# Nanobody variants against Dictyostelium mgp4

The target is GTPase activating protein homolog 4 (mgp4) from Dictyostelium discoideum.

Target sequence: IPIEEIMFKQKSKFPNLDIPYILVLLVNLIKKLDNGMGMKTEGIFRIPGHTSEVNALKKLINEQGEYQFPPDLYSIHPIASLLKLWLREMPQPLIPNYVYDKSLECQSIEEFIVFFKFLPASNQKIITYLAGFLNELVQPDNVVTSKMNLDNVAMVFAPSFLRCDSQDMILANVDREKTLVKLIIEGYLKLS

Starting nanobody, numbered sequentially along the chain: EVQLVESGGGLVQPGGSLRLSCAASGFTFDDWAMGWFRQAPGQEREFVAYITWDSGETDYSDSAKGRFTISRDNAKNTVYLQMNSLKPEDTGVYFCAAARDWWVRGDFYDHWGQGTQVTVSS

A model of the two together, with the target as the first chain:
């Protein structure tokens, strides 16, 4: 369902939350699981959760609205996979197609901000929230164990931020999409 | 330019086996997840199996689990699907696909082969 509809439906329960609650839920679970070591999980966001587990989690969250995972749920990979899946299943990408080509020309976060400020408010807030989380994820204390540095994370998250409409341009744009996501993650403090 | 070329399809009797191959070129194969999908006449393309990058993590559809095995040889830029205990329901065109991330959803895959026909019939 569209972001605007999600924000409307959750307003009565979370009047001060300006992004979809599921994003906060999944990010918080990643940080809390494995005795607070979730972001240090080797291959996080690169190793898939089993499809049956991802689908079961998605169904549970959709049916109950608010879900608290038990602290002893033992696999981080289905949760990380669901975060990426949720972003990709949105009707429109976080960085809308009308700025896709322009966004790939950016050489700095300042150039990105030129059109970022005109995106829908929900898109801006979600991008900023995710960029902050991903910046934390790629800090050296996490990377030494997870083996997921900035380059790795940007590569696997690029499809969650952007959608290329042209099949013949996908290969040509892979490195550009990765570079843009790296800029966003590194420069996230300037987005707010 | 990206090319994915499937081979190894054919006619086989129920209970038989086939090994499909998909040769890839034009991209850094090791950095891409690979999947197999199939399409029967008049039906939507459906997920069969995927295998991640060089680590080789795999998953399967319910209908494939226990009978099919996906594997990859990164030195040969090739992904395989070993299909055992074949059933008439497995009949269809089998497509190899590549994505920067893994998924069971075909619309998340960036590049597709032309397909190879598998027919399971007496």
């Amino acid at each position: 369902i569209p972001i605007e509809e999600i924000m409307f439906k959750q307003k009565s329960k979370f009047p001060n939350l300006d992004i979809p609650y599921i994003l906060v839920l999944l990010v918080n679970l990643i940080k809390k699981l494995d005795n607070g070591m979730g972001m240090k999980t080797e291959g996080i966001f690169r190793i898939p959760g089993h499809t049956s587990e991802v689908n079961a989690l998605k169904k549970l969250i959709n049916e109950q609205g608010e879900y608290q995972f038990p602290p002893d749920l033992y696999s981080i990979h289905p949760i990380a996979s669901l975060l990426k899946l949720w972003l990709r299943e949105m009707p429109q990408p976080l960085i809308p197609n009308y700025v896709y080509d322009k966004s790939l020309e950016c050489q700095s976060i300042e150039e990105f901000i030129v059109f970022f400020k005109f995106l829908p408010a929900s898109n801006q807030k979600i991008i900023t929230y995710l960029a902050g989380f991903l910046n934390e994820l790629v800090q050296p204390d996490n990377v030494v164990t997870s083996k997921m540095n900035l380059d790795n994370v940007a590569m696997v998250f690029a499809p969650s931020f952007l959608r290329c409409d042209s099949q013949d341009m996908i290969l040509a744009n892979v490195d550009r999409e990765k570079t843009l996501v790296k800029l966003i993650i590194e420069g996230y403090l300037k987005l707010s | 330019e990206v090319q994915l070329v499937e081979s190894g399809g054919g006619l086989v009797q129920p209970g038989g086996s086939l090994r499909l191959s998909c040769a890839a070129s034009g991209f850094t194969f090791d950095d891409w997840a690979m999947g197999w999908f199939r399409q029967a006449p008049g039906q939507e393309r459906e997920f069969v199996a995927y295998i991640t990058w060089d680590s080789g993590e795999t998953d399967y559809s319910d209908s494939a689990k226990g009978r099919f095995t996906i594997s990859r040889d990164n030195a040969k830029n090739t992904v395989y699907l070993q299909m055992n205990s074949l059933k008439p329901e497995d009949t269809g065109v089998y497509f190899c696909a590549a994505a920067r991330d893994w998924w069971v959803r075909g619309d998340f895959y960036d590049h597709w082969g032309q397909g190879t026909q598998v027919t399971v019939s007496s």

All structures and changes in binding are computed predictions, and none has been checked by measurement.

## Variant 1: D101K

With D101K in place, predicted binding is far weaker than for the starting design, which remains the running best. In the binder's CDR3, D101 forms a salt bridge with target K84. Lysine would put like charges together there, a plausible cause of the loss, although the variant cannot be placed reliably on the target.

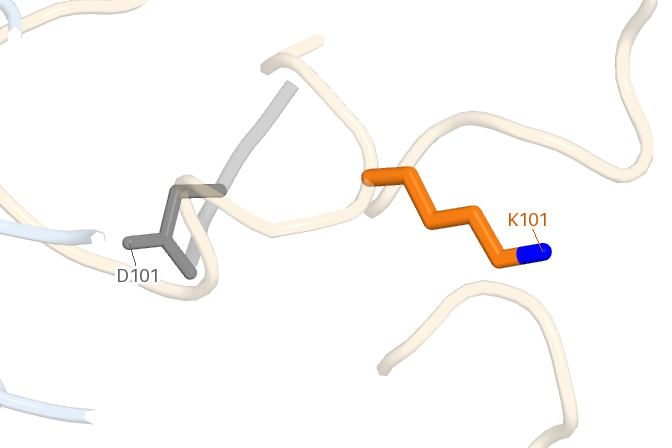
D101K, with the old binder laid onto the new pose, the old side chain gray and the new one orange; target residues, otherwise blue, are too distant to be drawn. The close-ups each come from a single predicted structure, whose polar contacts are dashed; only those that persist from model to model count as bonds in the text.

## Variant 2: W103L

W103L is a predicted regression from the running best and is dropped. The CDR3 tryptophan rests against L85 and R88 on a target helix. The leucine variant has no dependable modelled position, but its smaller, nonaromatic side chain may be a poor replacement for a flat ring.

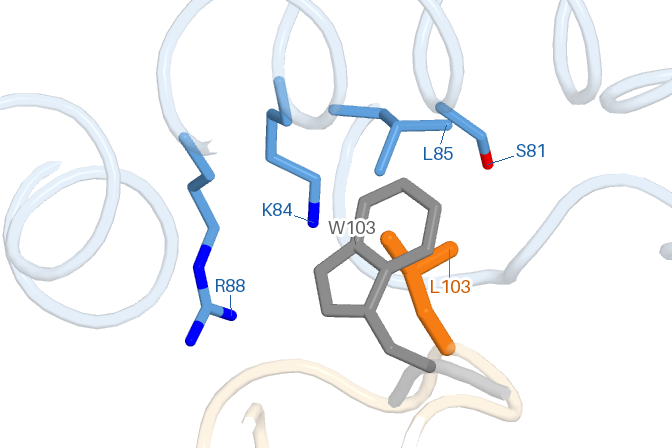
W103L, shown with target S81, K84, L85 and R88.

## Variant 3: W103V

With W103V, affinity is expected to decrease, so tryptophan stays. The binding geometry is again uncertain. Valine is shorter still than leucine and probably cannot cover target L85 and R88, suggesting that hydrophobicity alone is not enough here.

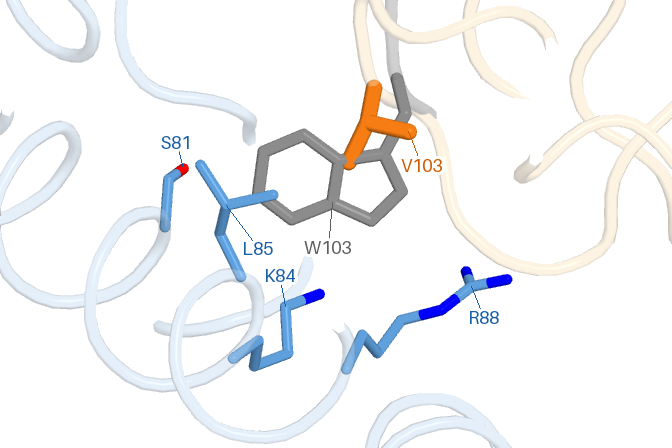
W103V, shown with target S81, K84, L85 and R88.

## Variant 4: W103Y

W103Y greatly enhances predicted affinity and becomes the running best. Tyrosine keeps the contact with target R88, while both this position and binder F108 lose touch with target L85. An aromatic ring can lie along an arginine, and a smaller ring with a polar tip may suit this charged surface better. The contacts alone do not explain so large a gain.

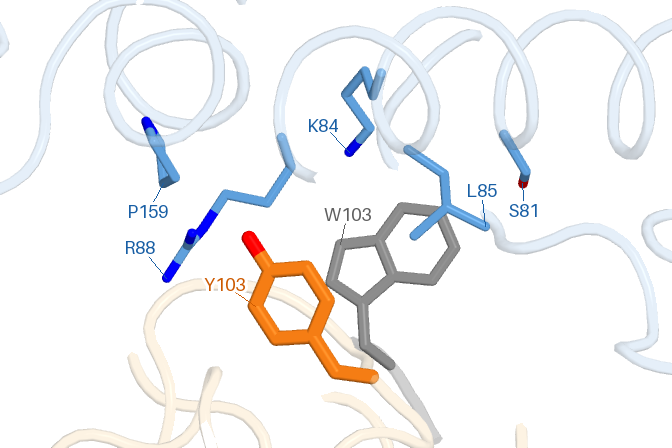
W103Y, shown with target S81, K84, L85, R88 and P159.

## Variant 5: W102L/H111V

The computed consequence of W102L/H111V is a loss of binding, and neither CDR3 substitution is kept. Binder W102 lies against target R46, I47, P48 and K84, whereas leucine meets L85 and R88. Binder H111 only grazes target Q167 and I170, and valine contacts L171 instead.

The whole binder shifts. Its D31 gains a backbone hydrogen bond to target R46 but approaches the like charge of target D151, and its D59 loses a hydrogen bond to the backbone of target T51. Removing the ring at 102 may loosen an anchor, though the two substitutions cannot be judged separately.

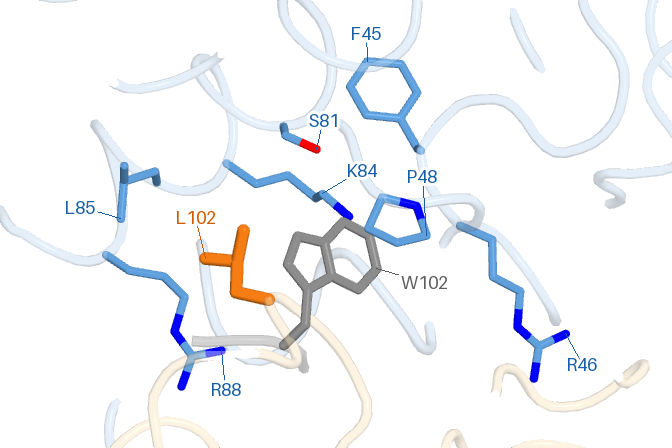
W102L, shown with target F45, R46, P48, S81, K84, L85 and R88.

## Variant 6: Y50S/D110S

With Y50S/D110S, modelled binding deteriorates sharply, and the running best stands. In the binder, CDR2 residue Y50 leans on target P48, while CDR3 residue D110 touches target I170 and makes a backbone hydrogen bond to Q167. No trustworthy pose emerges for the variant. The short serines probably give up useful contact surface, but either could account for the loss.

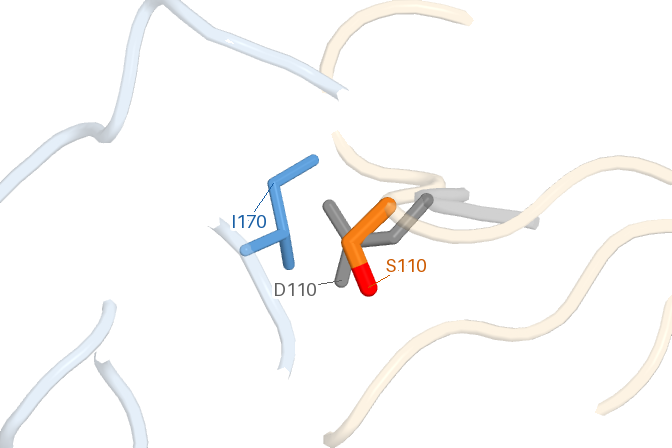
D110S, shown with target I170.

## Variant 7: D54W

With D54W in place, predicted binding is about the same as for the running best, so aspartate is retained. This CDR2 residue only brushes target R46, whereas tryptophan settles against both G43 and R46. Binder E57 gains a salt bridge to that arginine and binder D31 reaches target M155, but binder W53 loses its contact with target R46. These changes may cancel out.

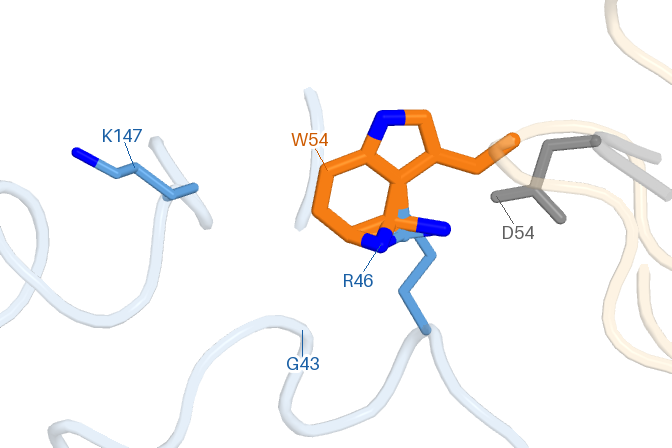
D54W, shown with target G43, R46 and K147.

## Variant 8: W102Y/H111Y

W102Y/H111Y is a predicted improvement and joins W103Y in the running best. Binder Y102 gives up the tryptophan's contacts with target R46 and I47, keeps P48 and K84, and adds a hydrogen bond to S81. Binder Y111 lies against target I170 and L171, where histidine made only glancing contact with I170 and Q167.

Tyrosine plausibly suits both sites, offering a hydroxyl to the partly polar one and a broader ring to the hydrophobic one. The gain belongs to the pair, since neither substitution is tested alone.

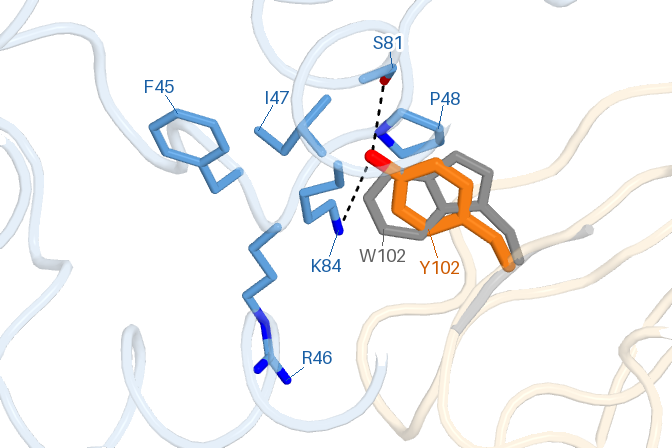
W102Y, shown with target F45, R46, I47, P48, S81 and K84.

## Variant 9: V104N

With V104N, affinity is expected to fall steeply, and the substitution is dropped. In CDR3, V104 sits against T51 on a target helix. The new complex is too uncertain to interpret, but asparagine is more polar and lacks valine's branch at the beta carbon, so it may fit this spot poorly.

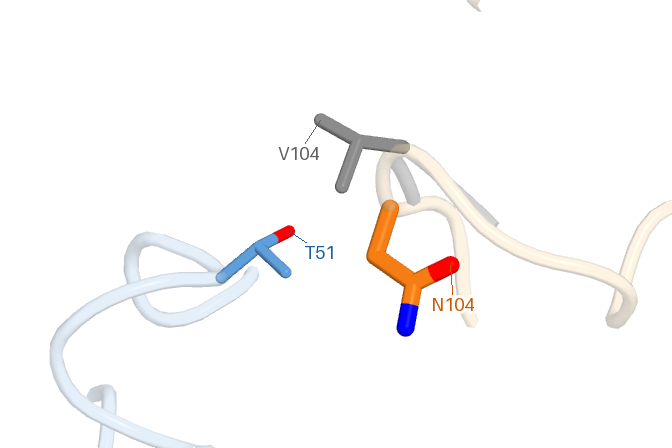
V104N, shown with target T51 and the old binder laid onto the new pose.

## Variant 10: V104D

V104D greatly diminishes computed affinity, leaving the running best unchanged. Aspartate still touches target T51 and even adds a hydrogen bond to it. Despite some gains elsewhere, binder Y50 and T52 lose target P48, and binder D54 loses the salt bridge it makes to target R46 in the running best. The new hydrogen bond may not repay the cost of partly burying a charge and disturbing CDR2.

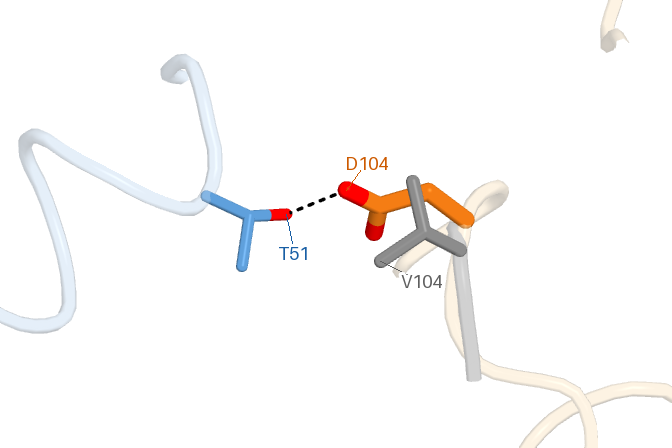
V104D, shown with target T51 and the old binder laid onto the new pose.

## Variant 11: V104T

The predicted consequence of V104T is a slight gain in binding, and it is carried into the running best. Threonine contacts target T51 just as valine does. Unlike asparagine and aspartate, it preserves the beta-branched shape, which suggests that shape matters more here than strict hydrophobicity. No new contact explains the small advantage.

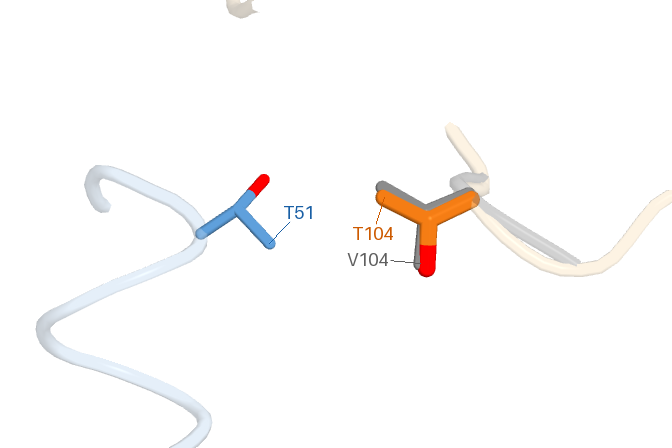
V104T, shown with target T51.

## Variant 12: W53Y/D59H

With W53Y/D59H, modelled binding deteriorates greatly versus the running best, and both CDR2 substitutions are discarded. Binder W53 spans target R46 and V156; tyrosine keeps R46 and hydrogen bonds to its backbone, but loses V156. Binder D59 hydrogen bonds to both the side chain and backbone of target T51, and histidine loses the backbone bond.

Nearby, binder Y50 trades its contact with target P48 for a hydrogen bond to T51. Reduced nonpolar contact or a looser hold on target T51 could each contribute, and their effects are not separated.

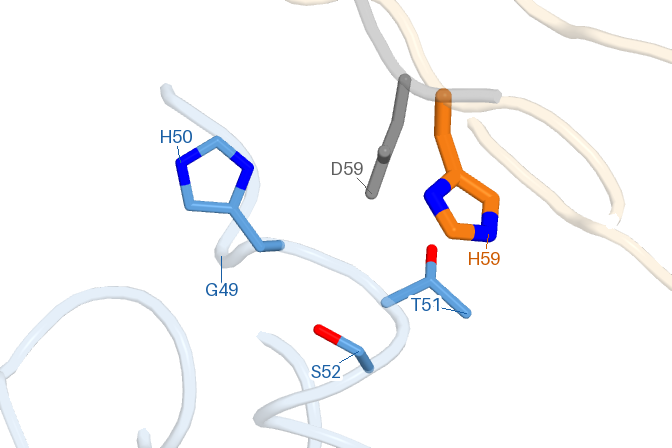
D59H, shown with target G49, H50, T51 and S52.

## Variant 13: Y103D

With Y103D in place, predicted binding is far weaker than for the running best, so tyrosine stays. Aspartate replaces the ring's contact with target R88 with a salt bridge, and binder D101 also pairs with that arginine. Meanwhile, binder V2 and W32 lose target L171. Together with the leucine and valine results, this suggests that position 103 needs an aromatic face more than a complementary charge.

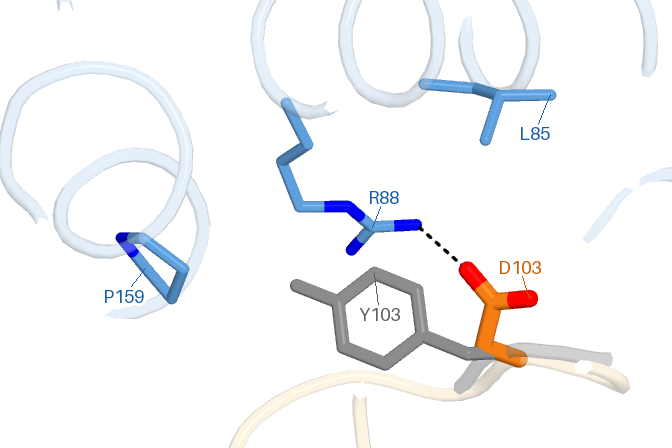
Y103D, shown with target L85, R88 and P159.

## Variant 14: R100Q

R100Q brings essentially no predicted change from the running best and is not adopted. In CDR3, R100 contacts target V174 and forms a salt bridge with E177, while glutamine only skims these residues, P159 and I170. Binder W32 moves from target L171 to V174, and binder Y111 exchanges its packing against target L171 for a hydrogen bond to that residue's backbone. These adjustments may compensate, or the salt bridge may contribute little.

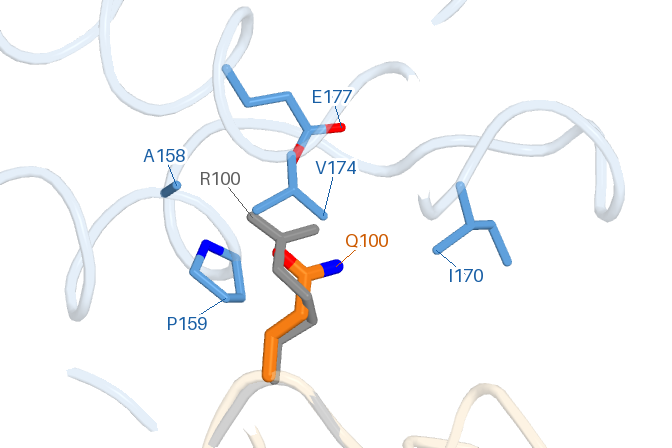
R100Q, shown with target A158, P159, I170, V174 and E177.

## Final design: W102Y/W103Y/V104T/H111Y

The best design overall is variant 11, which is predicted to bind far better than the start and has a confidently modelled interface.

Final sequence: EVQLVESGGGLVQPGGSLRLSCAASGFTFDDWAMGWFRQAPGQEREFVAYITWDSGETDYSDSAKGRFTISRDNAKNTVYLQMNSLKPEDTGVYFCAAARDYYTRGDFYDYWGQGTQVTVSS

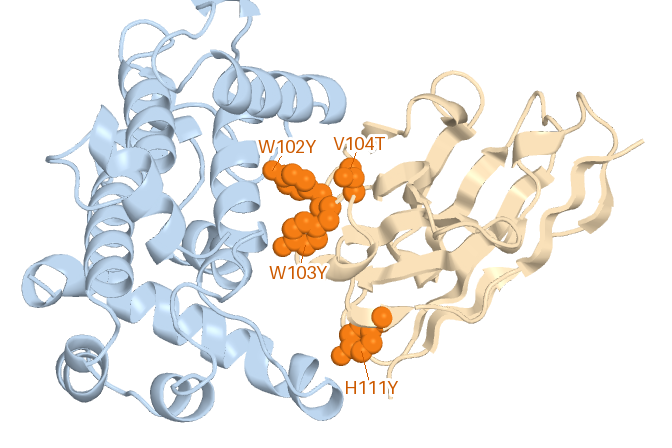
The whole final complex, with the target pale blue, the binder pale orange and the side chains that differ from the start as orange spheres.

## What this target wants from a binder

The predictions favor an aromatic CDR3. The clearest preference is tyrosine at binder position 103, against target R88. Tyrosines at 102 and 111 are favored as a pair, the first meeting target P48, S81 and K84 and the second covering I170 and L171. Binder position 104 suits a small, beta-branched residue against target T51, with threonine slightly ahead of valine, and position 101 favors aspartate over lysine opposite target K84.

The predictions also favor keeping binder Y50 on target P48, binder W53 across target R46 and V156, binder D59 at target T51 and binder D110 beside target Q167 and I170, although this evidence comes from paired substitutions. Binder positions 54 and 100 each tolerate the one replacement tried.

The choices to avoid in the binder are lysine at 101, aliphatic or acidic residues at 103, asparagine or aspartate at 104, and removing the rings at 102 and 111 together. In these models, an added hydrogen bond or salt bridge does not reliably make up for lost shape fit.